The binder covers a mostly helical face of the J domain of the chaperone protein DnaJ from Coxiella burnetii, where an exposed methionine lies among positively charged side chains, beside a loop.

The target's sequence: DYYEVLGVNRNATEAEVKKAFRRLAMKYHPDRNPGDKDAEVKFKEAREAYEVLCDSRKRASYDQFG

The starting design, an 82-residue minibinder: SPPPLSKKEKKKMKKEIRKYAKLAKDLAKKSGDPDVIQLAKLLQELVNMDPSEYAGVKSMFEAFKEMAIDMKKEYEEAVAAQ

A model of the two together, with the target as the first chain:
């Protein structure tokens, strides 16, 4: 669940989604966490969730089918 | 491992790191936003880094640079809307 990945409410605004992603990106960026496979997974998941939820068309599709 | 940076690339990246660290620091002071404060701290760590290490943080710096630019634009838009 992309909303759970970002730690935001299902009704989060795009601004709230973006803010949540920024916090996770700062925490888990691979260059700050070299060799940490858990951080790598978390960063990839956060980026995937952000790419869907920050775009209104992709988000609407995700909400319909997810 | 990332490819090494040339001497010219290190010099250019050093200038950009200093520029965006200052931008984020000034924005943190104006906004008081904890996320901007954290970004400013991370960029300052890059200012303090030996350029021999830049290749390993290039991707992260580009992401933080874009965050700083976006945060500044958002702050200016919020101020203009008042």
């Amino acid at each position: 669940d992309y909303y759970e990945v970002l730690g935001v409410n299902r009704n989060a605004t795009e601004a709230e989604v973006k803010k949540a992603f920024r916090r996770l990106a700062m925490k888990y960026h691979p260059d700050r966490n070299p060799g940490d496979k858990d951080a790598e997974v978390k960063f990839k998941e956060a980026r995937e969730a952000y790419e869907v939820l920050c775009d209104s068309r992709k988000r609407a599709s995700y909400d319909q089918f997810g | 491992s990332p490819p090494p940076l040339s001497k010219k690339e290190k010099k250019k990246m050093k200038k950009e790191i200093r520029k965006y660290a200052k931008l984020a620091k000034d924005l943190a002071k104006k906004s008081g936003d904890p996320d901007v404060i954290q970004l400013a701290k991370l960029l300052q760590e890059l200012v303090n880094m030996d350029p021999s290490e830049y290749a390993g943080v290039k991707s992260m710096f580009e992401a933080f640079k874009e965050m700083a630019i976006d945060m500044k634009k958002e702050y200016e838009e919020a101020v203009a809307a008042q």

The target presents Lys18, Arg22, Arg23 and Met26, followed by His29, Asp31 and Arg32, to the binder's second and third helices. Each round mutates the best binder so far, called the template. All structures and effects on binding are computed, not measured.

## Round 1: Q38I and E74W

The binder's Gln38 rests against target Met26, while its Glu74 forms salt bridges with target Lys18 and Arg22. What happens when Q38I and E74W make both positions hydrophobic?

Predicted affinity falls sharply. The binder docks differently, with Ile38 against the target's Met26, His29, Asp31 and Arg32, and Trp74 without a lasting partner. The lost charge pairing may outweigh the new packing.

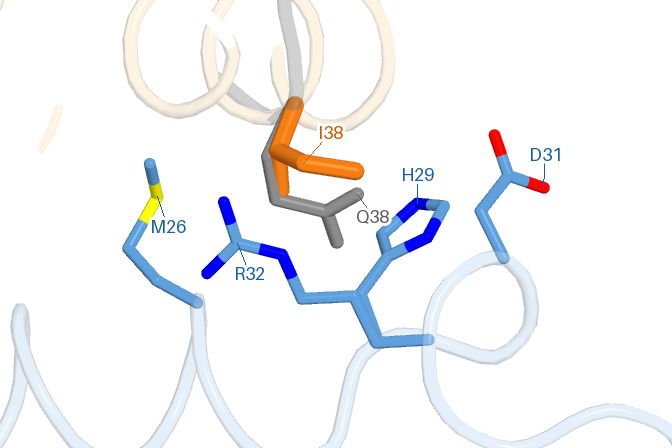
Q38I, with the old binder overlaid on the new pose, shows the old side chain in gray, the new in orange, and target Met26, His29, Asp31 and Arg32 in blue. Dashes in these pictures mark polar contacts in a single prediction; the text counts only contacts that most of the models share.

## Round 2: Q38H and F64Q

Binder residues Gln38 in helix 2 and Phe64 in helix 3 both lean on target Met26. How do Q38H and F64Q fare?

They lower predicted affinity. His38 keeps the contact but Gln64 loses it, suggesting that a polar amide covers the methionine less well than an aromatic ring.

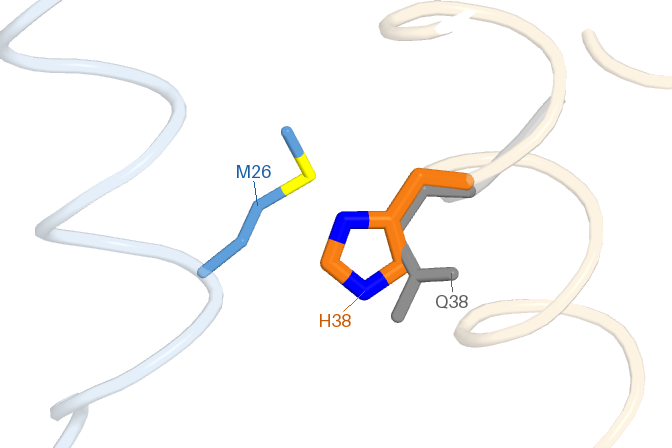
Q38H is shown beside target Met26.

## Round 3: K12E, G56H and A63M

The binder's Lys12, in helix 1, has no regular partner on the target. In helix 3, Gly56 grazes target Asp31 and Ala63 grazes target His29. What comes of K12E, G56H and A63M?

Predicted affinity rises, and all three mutations enter the template. Met63 nestles against the target's Phe21, His29 and Phe43, while Glu12 and His56 gain no contacts. A flexible hydrophobic chain fitting among rings is the likeliest explanation, though its effect is not isolated.

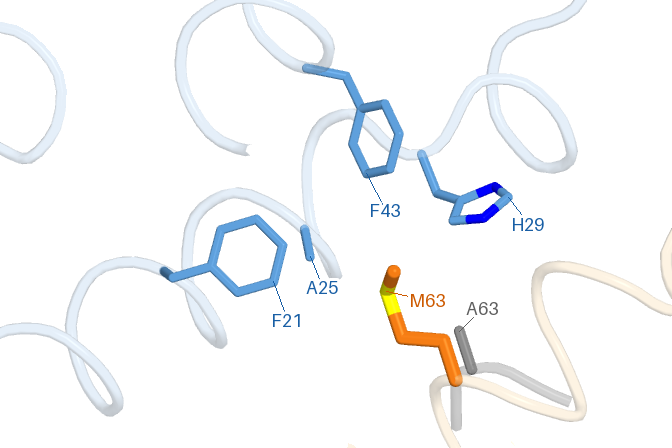
A63M appears with target Phe21, Ala25, His29 and Phe43.

## Round 4: D35S, L39E and M67V

On the binder, Asp35 forms a salt bridge with target Arg23, Leu39 touches target Met26, and Met67 spans target Arg22 and Met26. Where do D35S, L39E and M67V lead?

Predicted affinity falls steeply, and no reliable binding arrangement emerges. Losing a charge pair, placing an acid beside methionine and shortening a hydrophobic chain could each contribute.

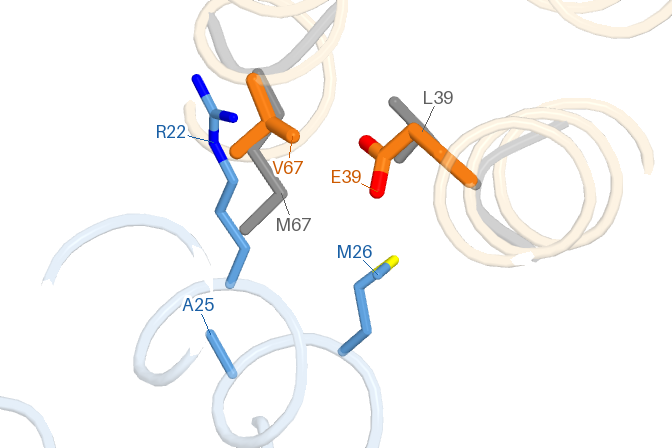
M67V and L39E are overlaid on the earlier pose, near target Arg22, Ala25 and Met26.

## Round 5: L39A and L42R

The binder's Leu39 and Leu42, a turn apart in helix 2, both meet target Met26, and Leu42 also meets target Arg32. What do L39A and L42R do?

They bring a large fall in predicted affinity. Ala39 hardly reaches the methionine, and Arg42 lies against target Arg32. Thinner hydrophobic cover and repulsion between positive charges probably combine.

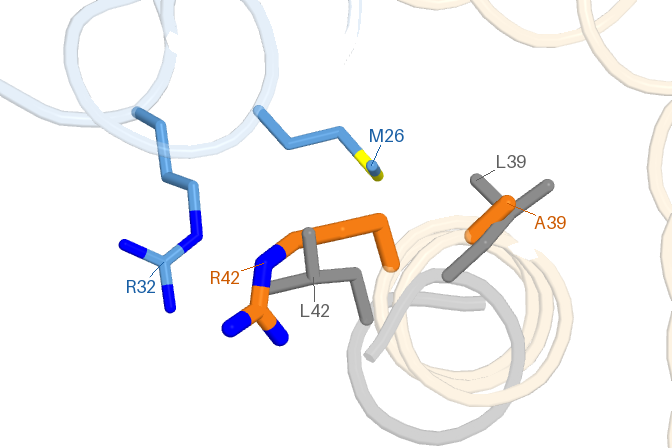
L42R and L39A are drawn with target Met26 and Arg32.

## Round 6: Q38I and L42N

Suppose Q38I and L42N replace the binder's Gln38, on target Met26, and its Leu42, on target Met26 and Arg32. Which way does the prediction move?

Predicted affinity falls. Ile38 stays on the methionine, while Asn42 leaves it and hydrogen-bonds to the arginine. That bond seems not to repay the lost leucine packing.

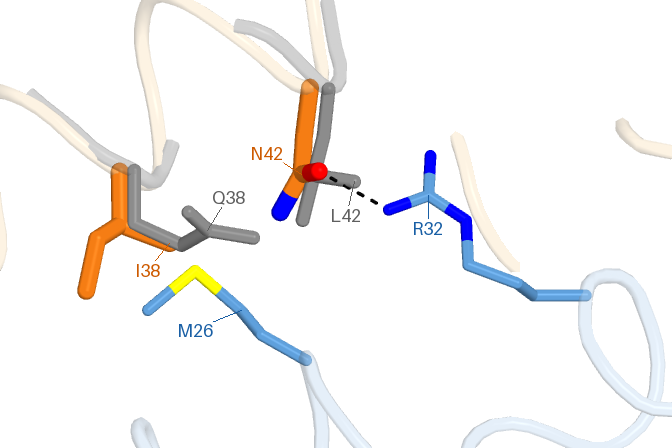
Target Met26 and Arg32 accompany L42N and Q38I.

## Round 7: M60D, F64Y and M71D

Along the binder's helix 3, Met60 lies against target His29, Asp31 and Arg32, with a backbone hydrogen bond to that aspartate. Phe64 meets target Met26, and Met71 meets target Arg22. What follows from M60D, F64Y and M71D?

Predicted affinity drops a long way, and the binder cannot be placed with confidence. All three positions become more polar, and the cost of stripping water from them may be responsible.

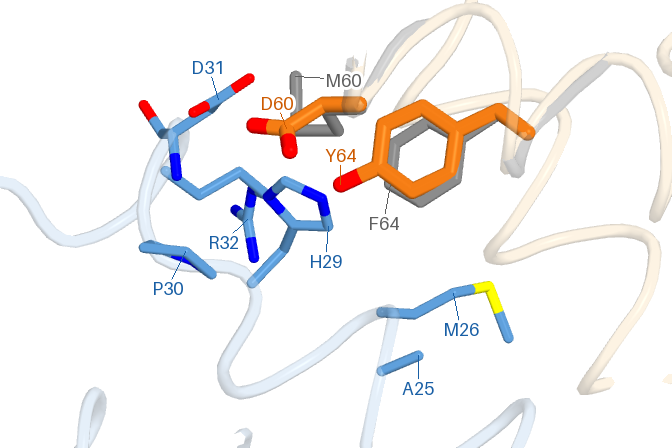
M60D and F64Y are superposed on the earlier pose, by target Met26, His29, Asp31 and Arg32.

## Round 8: L42E, H56T and M71Q

The binder's Leu42 contacts target Met26 and Arg32, its His56 brushes target Asp31, and its Met71 lies along target Arg22. Do L42E, H56T and M71Q help or hurt?

Together they reduce predicted affinity. Glu42 forms a salt bridge with target Arg32, Thr56 and Gln71 keep the old contacts, and binder Ser59 gains a backbone hydrogen bond to target Asp31. These polar gains may not offset position 42 leaving the methionine.

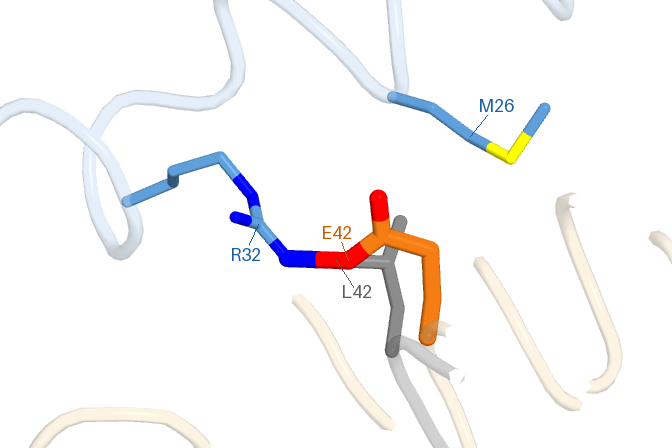
L42E is pictured with target Met26 and Arg32.

## Round 9: D35Y and Q38Y

Binder Asp35 pairs with target Arg23, and binder Gln38 touches target Met26. What if D35Y and Q38Y put tyrosines at both sites?

The fall in predicted affinity is large, and the docking becomes uncertain. Tyrosine cannot replace the aspartate's charge, and two bulky rings might also crowd the interface.

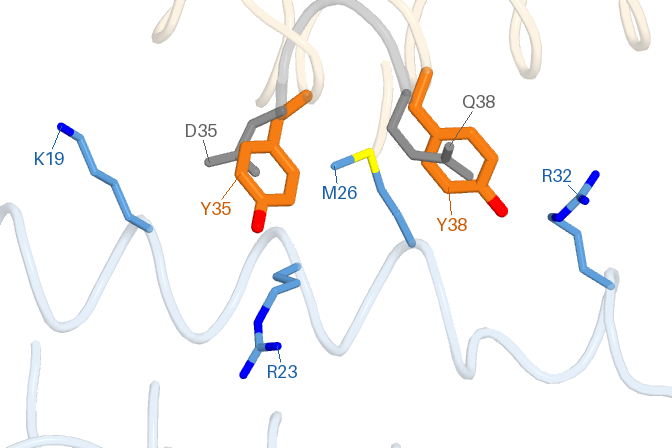
D35Y and Q38Y are shown with target Lys19, Arg23, Met26 and Arg32.

## Round 10: L39I and E74F

L39I reshapes a binder leucine lying on target Met26, and E74F replaces the glutamate paired with target Lys18 and Arg22. How does the design respond?

Its predicted affinity falls heavily, leaving no dependable pose to inspect. The missing salt bridges are a plausible cause, although isoleucine's different branching could matter too.

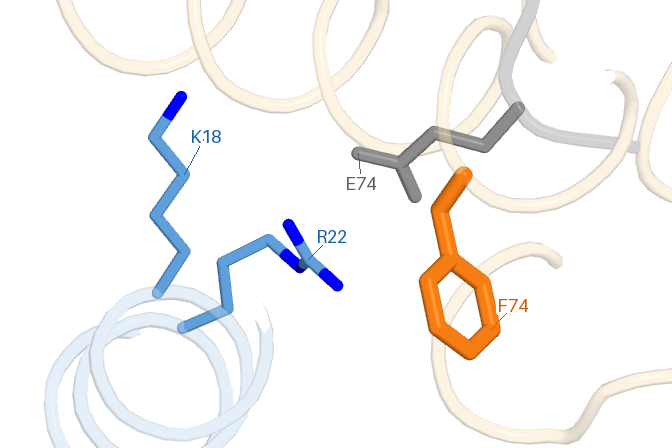
E74F appears beside target Lys18 and Arg22.

## Round 11: E45Q and E74A

The binder's Glu45, in helix 2, only skims target Arg32, whereas its Glu74 bridges target Lys18 and Arg22. What is the effect of neutralizing both with E45Q and E74A?

Predicted affinity falls markedly. Neither new residue holds a contact with the target. Since small alanine fares poorly at position 74, as large rings do, lost charge looks a better explanation than bulk.

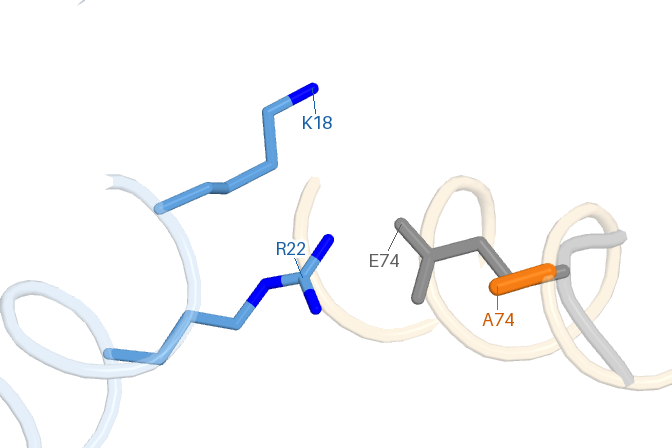
E74A is drawn with target Lys18 and Arg22.

## Round 12: H56F, M67Q and E74N

In the template, His56 lightly touches target Asp31, Met67 covers target Arg22 and Met26, and Glu74 pairs with target Lys18 and Arg22. What should we expect from H56F, M67Q and E74N?

There is a steep fall in predicted affinity. In an altered pose, Phe56 meets target Pro30 and Phe43, Gln67 hydrogen-bonds to target Arg22 and Tyr50, and Asn74 has no stable partner. The new contacts apparently cannot replace the old packing and salt bridges.

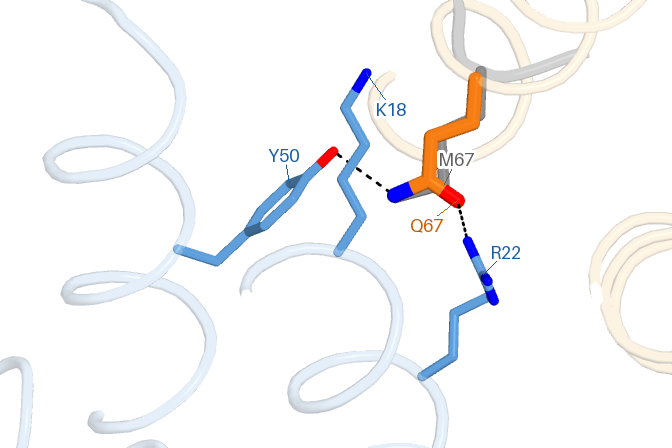
M67Q is shown with target Lys18, Arg22 and Tyr50, the old binder overlaid on the new pose.

## Round 13: L39A, K58P and D70E

The binder's Leu39 sits on target Met26, its Lys58 just reaches target Asp31, and its Asp70 forms salt bridges with target Lys18 and Arg22. How do L39A, K58P and D70E play out?

Predicted affinity falls far below the template's, with no trustworthy pose. Proline may disrupt helix 3, and alanine offers less hydrophobic surface. The effect of the longer acid cannot be separated from theirs.

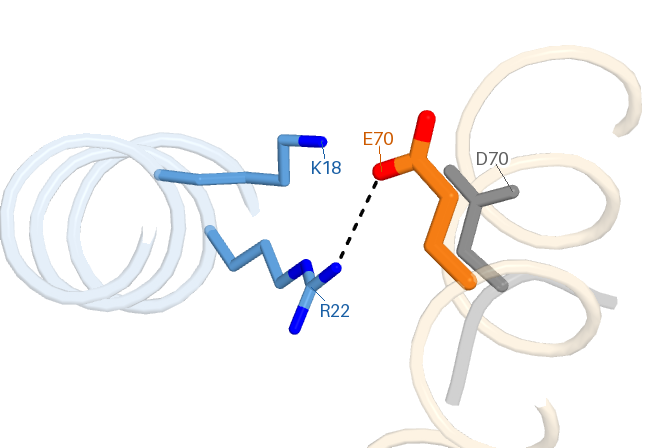
Target Lys18 and Arg22 are pictured with D70E.

## Round 14: D35E, Q38L and E74L

Binder Asp35 pairs with target Arg23, binder Gln38 contacts target Met26, and binder Glu74 pairs with target Lys18 and Arg22. What do D35E, Q38L and E74L yield?

Predicted affinity falls sharply, and the binder's placement is unresolved. Removing the charge at position 74 is again a suspect, while the longer acid at 35 might fit less well.

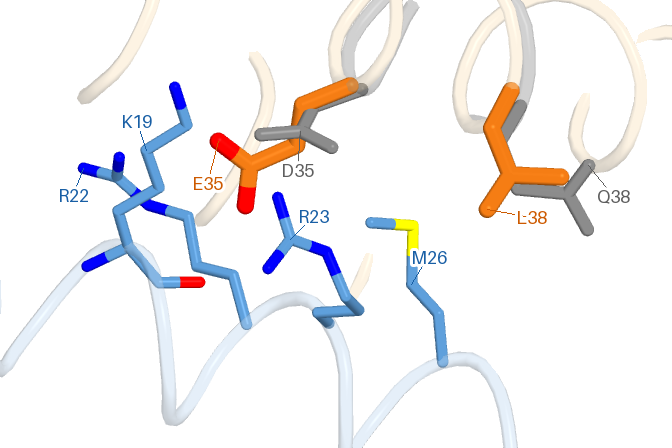
D35E and Q38L appear with target Lys19, Arg22, Arg23 and Met26.

## Round 15: E45K and V57I

The binder's Glu45 and Val57 make only glancing contact with target Arg32 and Asp31, respectively. Do E45K and V57I matter?

They do: predicted affinity falls. Ile57 remains marginal, but Lys45 brings a positive charge near target Arg32, so repulsion is the likelier cause.

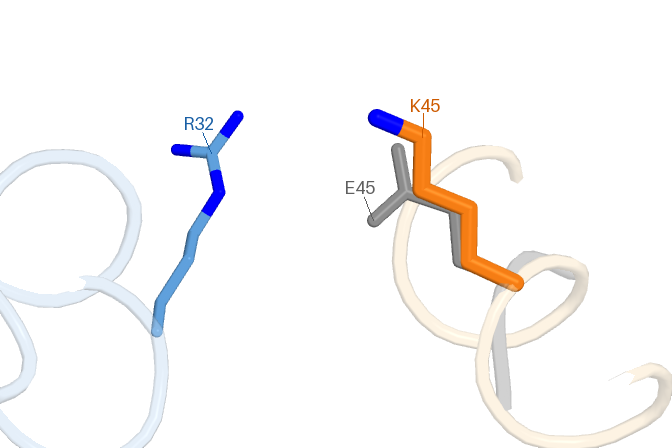
E45K is shown next to target Arg32.

## Round 16: M60A and M67F

Binder Met60 touches target His29, Asp31 and Arg32, with a backbone hydrogen bond to the aspartate, and binder Met67 lies across target Arg22 and Met26. What happens when M60A shrinks one and M67F makes the other aromatic?

Predicted affinity rises, and both mutations join the template. Phe67 contacts the target's Phe21, Arg22, Ala25 and Met26. Ala60 gives up target Arg32 but keeps the other contacts, including the backbone bond. Elsewhere, binder Ser59 gains a backbone hydrogen bond to target Asp31, binder Phe64 reaches target Arg32, and binder Asp70 settles against target Lys18. The ring may fill the hydrophobic patch while alanine lets the helix seat more closely, but neither mutation is tested alone.

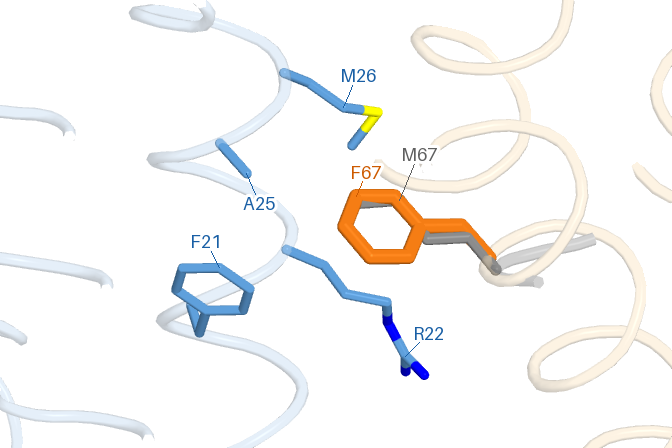
M67F is drawn among target Phe21, Arg22, Ala25 and Met26.

## Round 17: D35E, Q38R and F67K

The template's Asp35 pairs with target Arg23, its Gln38 meets target Met26, and its Phe67 covers target Phe21, Arg22, Ala25 and Met26. Where do D35E, Q38R and F67K take the design?

Predicted affinity falls greatly, and no convincing pose remains. Losing the ring and adding positive charges opposite a positive surface probably both count against it.

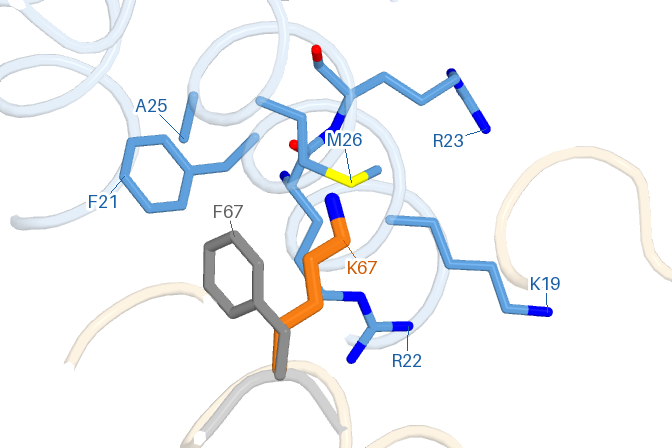
F67K is overlaid on the earlier pose, near target Phe21, Arg22, Ala25 and Met26.

## What the target asks of a binder

The best design comes from round 16 and carries K12E, G56H, M60A, A63M and M67F. Its predicted affinity is far above the starting design's, and its interface is modelled with confidence.

Its sequence: SPPPLSKKEKKEMKKEIRKYAKLAKDLAKKSGDPDVIQLAKLLQELVNMDPSEYAHVKSAFEMFKEFAIDMKKEYEEAVAAQ

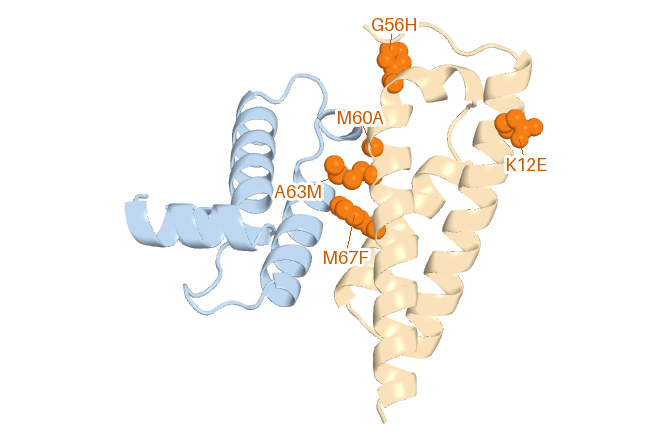
The whole final complex shows the target in pale blue and the binder in pale orange, with side chains that differ from the start as orange spheres.

The predictions favor a hydrophobic center. The binder's Leu39, Leu42 and Phe64, joined by Gln38, surround target Met26. Its aromatic Phe67 extends that cover to target Phe21 and Ala25, its Met63 reaches target His29 and Phe43, and its Met71 lines target Arg22. Binder position 60 can be small, since Ala60, like Ser59, holds target Asp31 through a backbone hydrogen bond.

Around this center they favor acids, with binder Asp35, Glu45, Asp70 and Glu74 pairing with target Arg23, Arg32, Lys18 and Arg22, respectively. Every round that alters the binder's Asp35, Leu39 or Glu74 lowers predicted affinity sharply, though always alongside other mutations. On this evidence, the predictions favor keeping those residues and avoiding positive charges opposite the target's arginines, proline within an interface helix, and polar replacements for the hydrophobic side chains around target Met26, even when they add a hydrogen bond or salt bridge.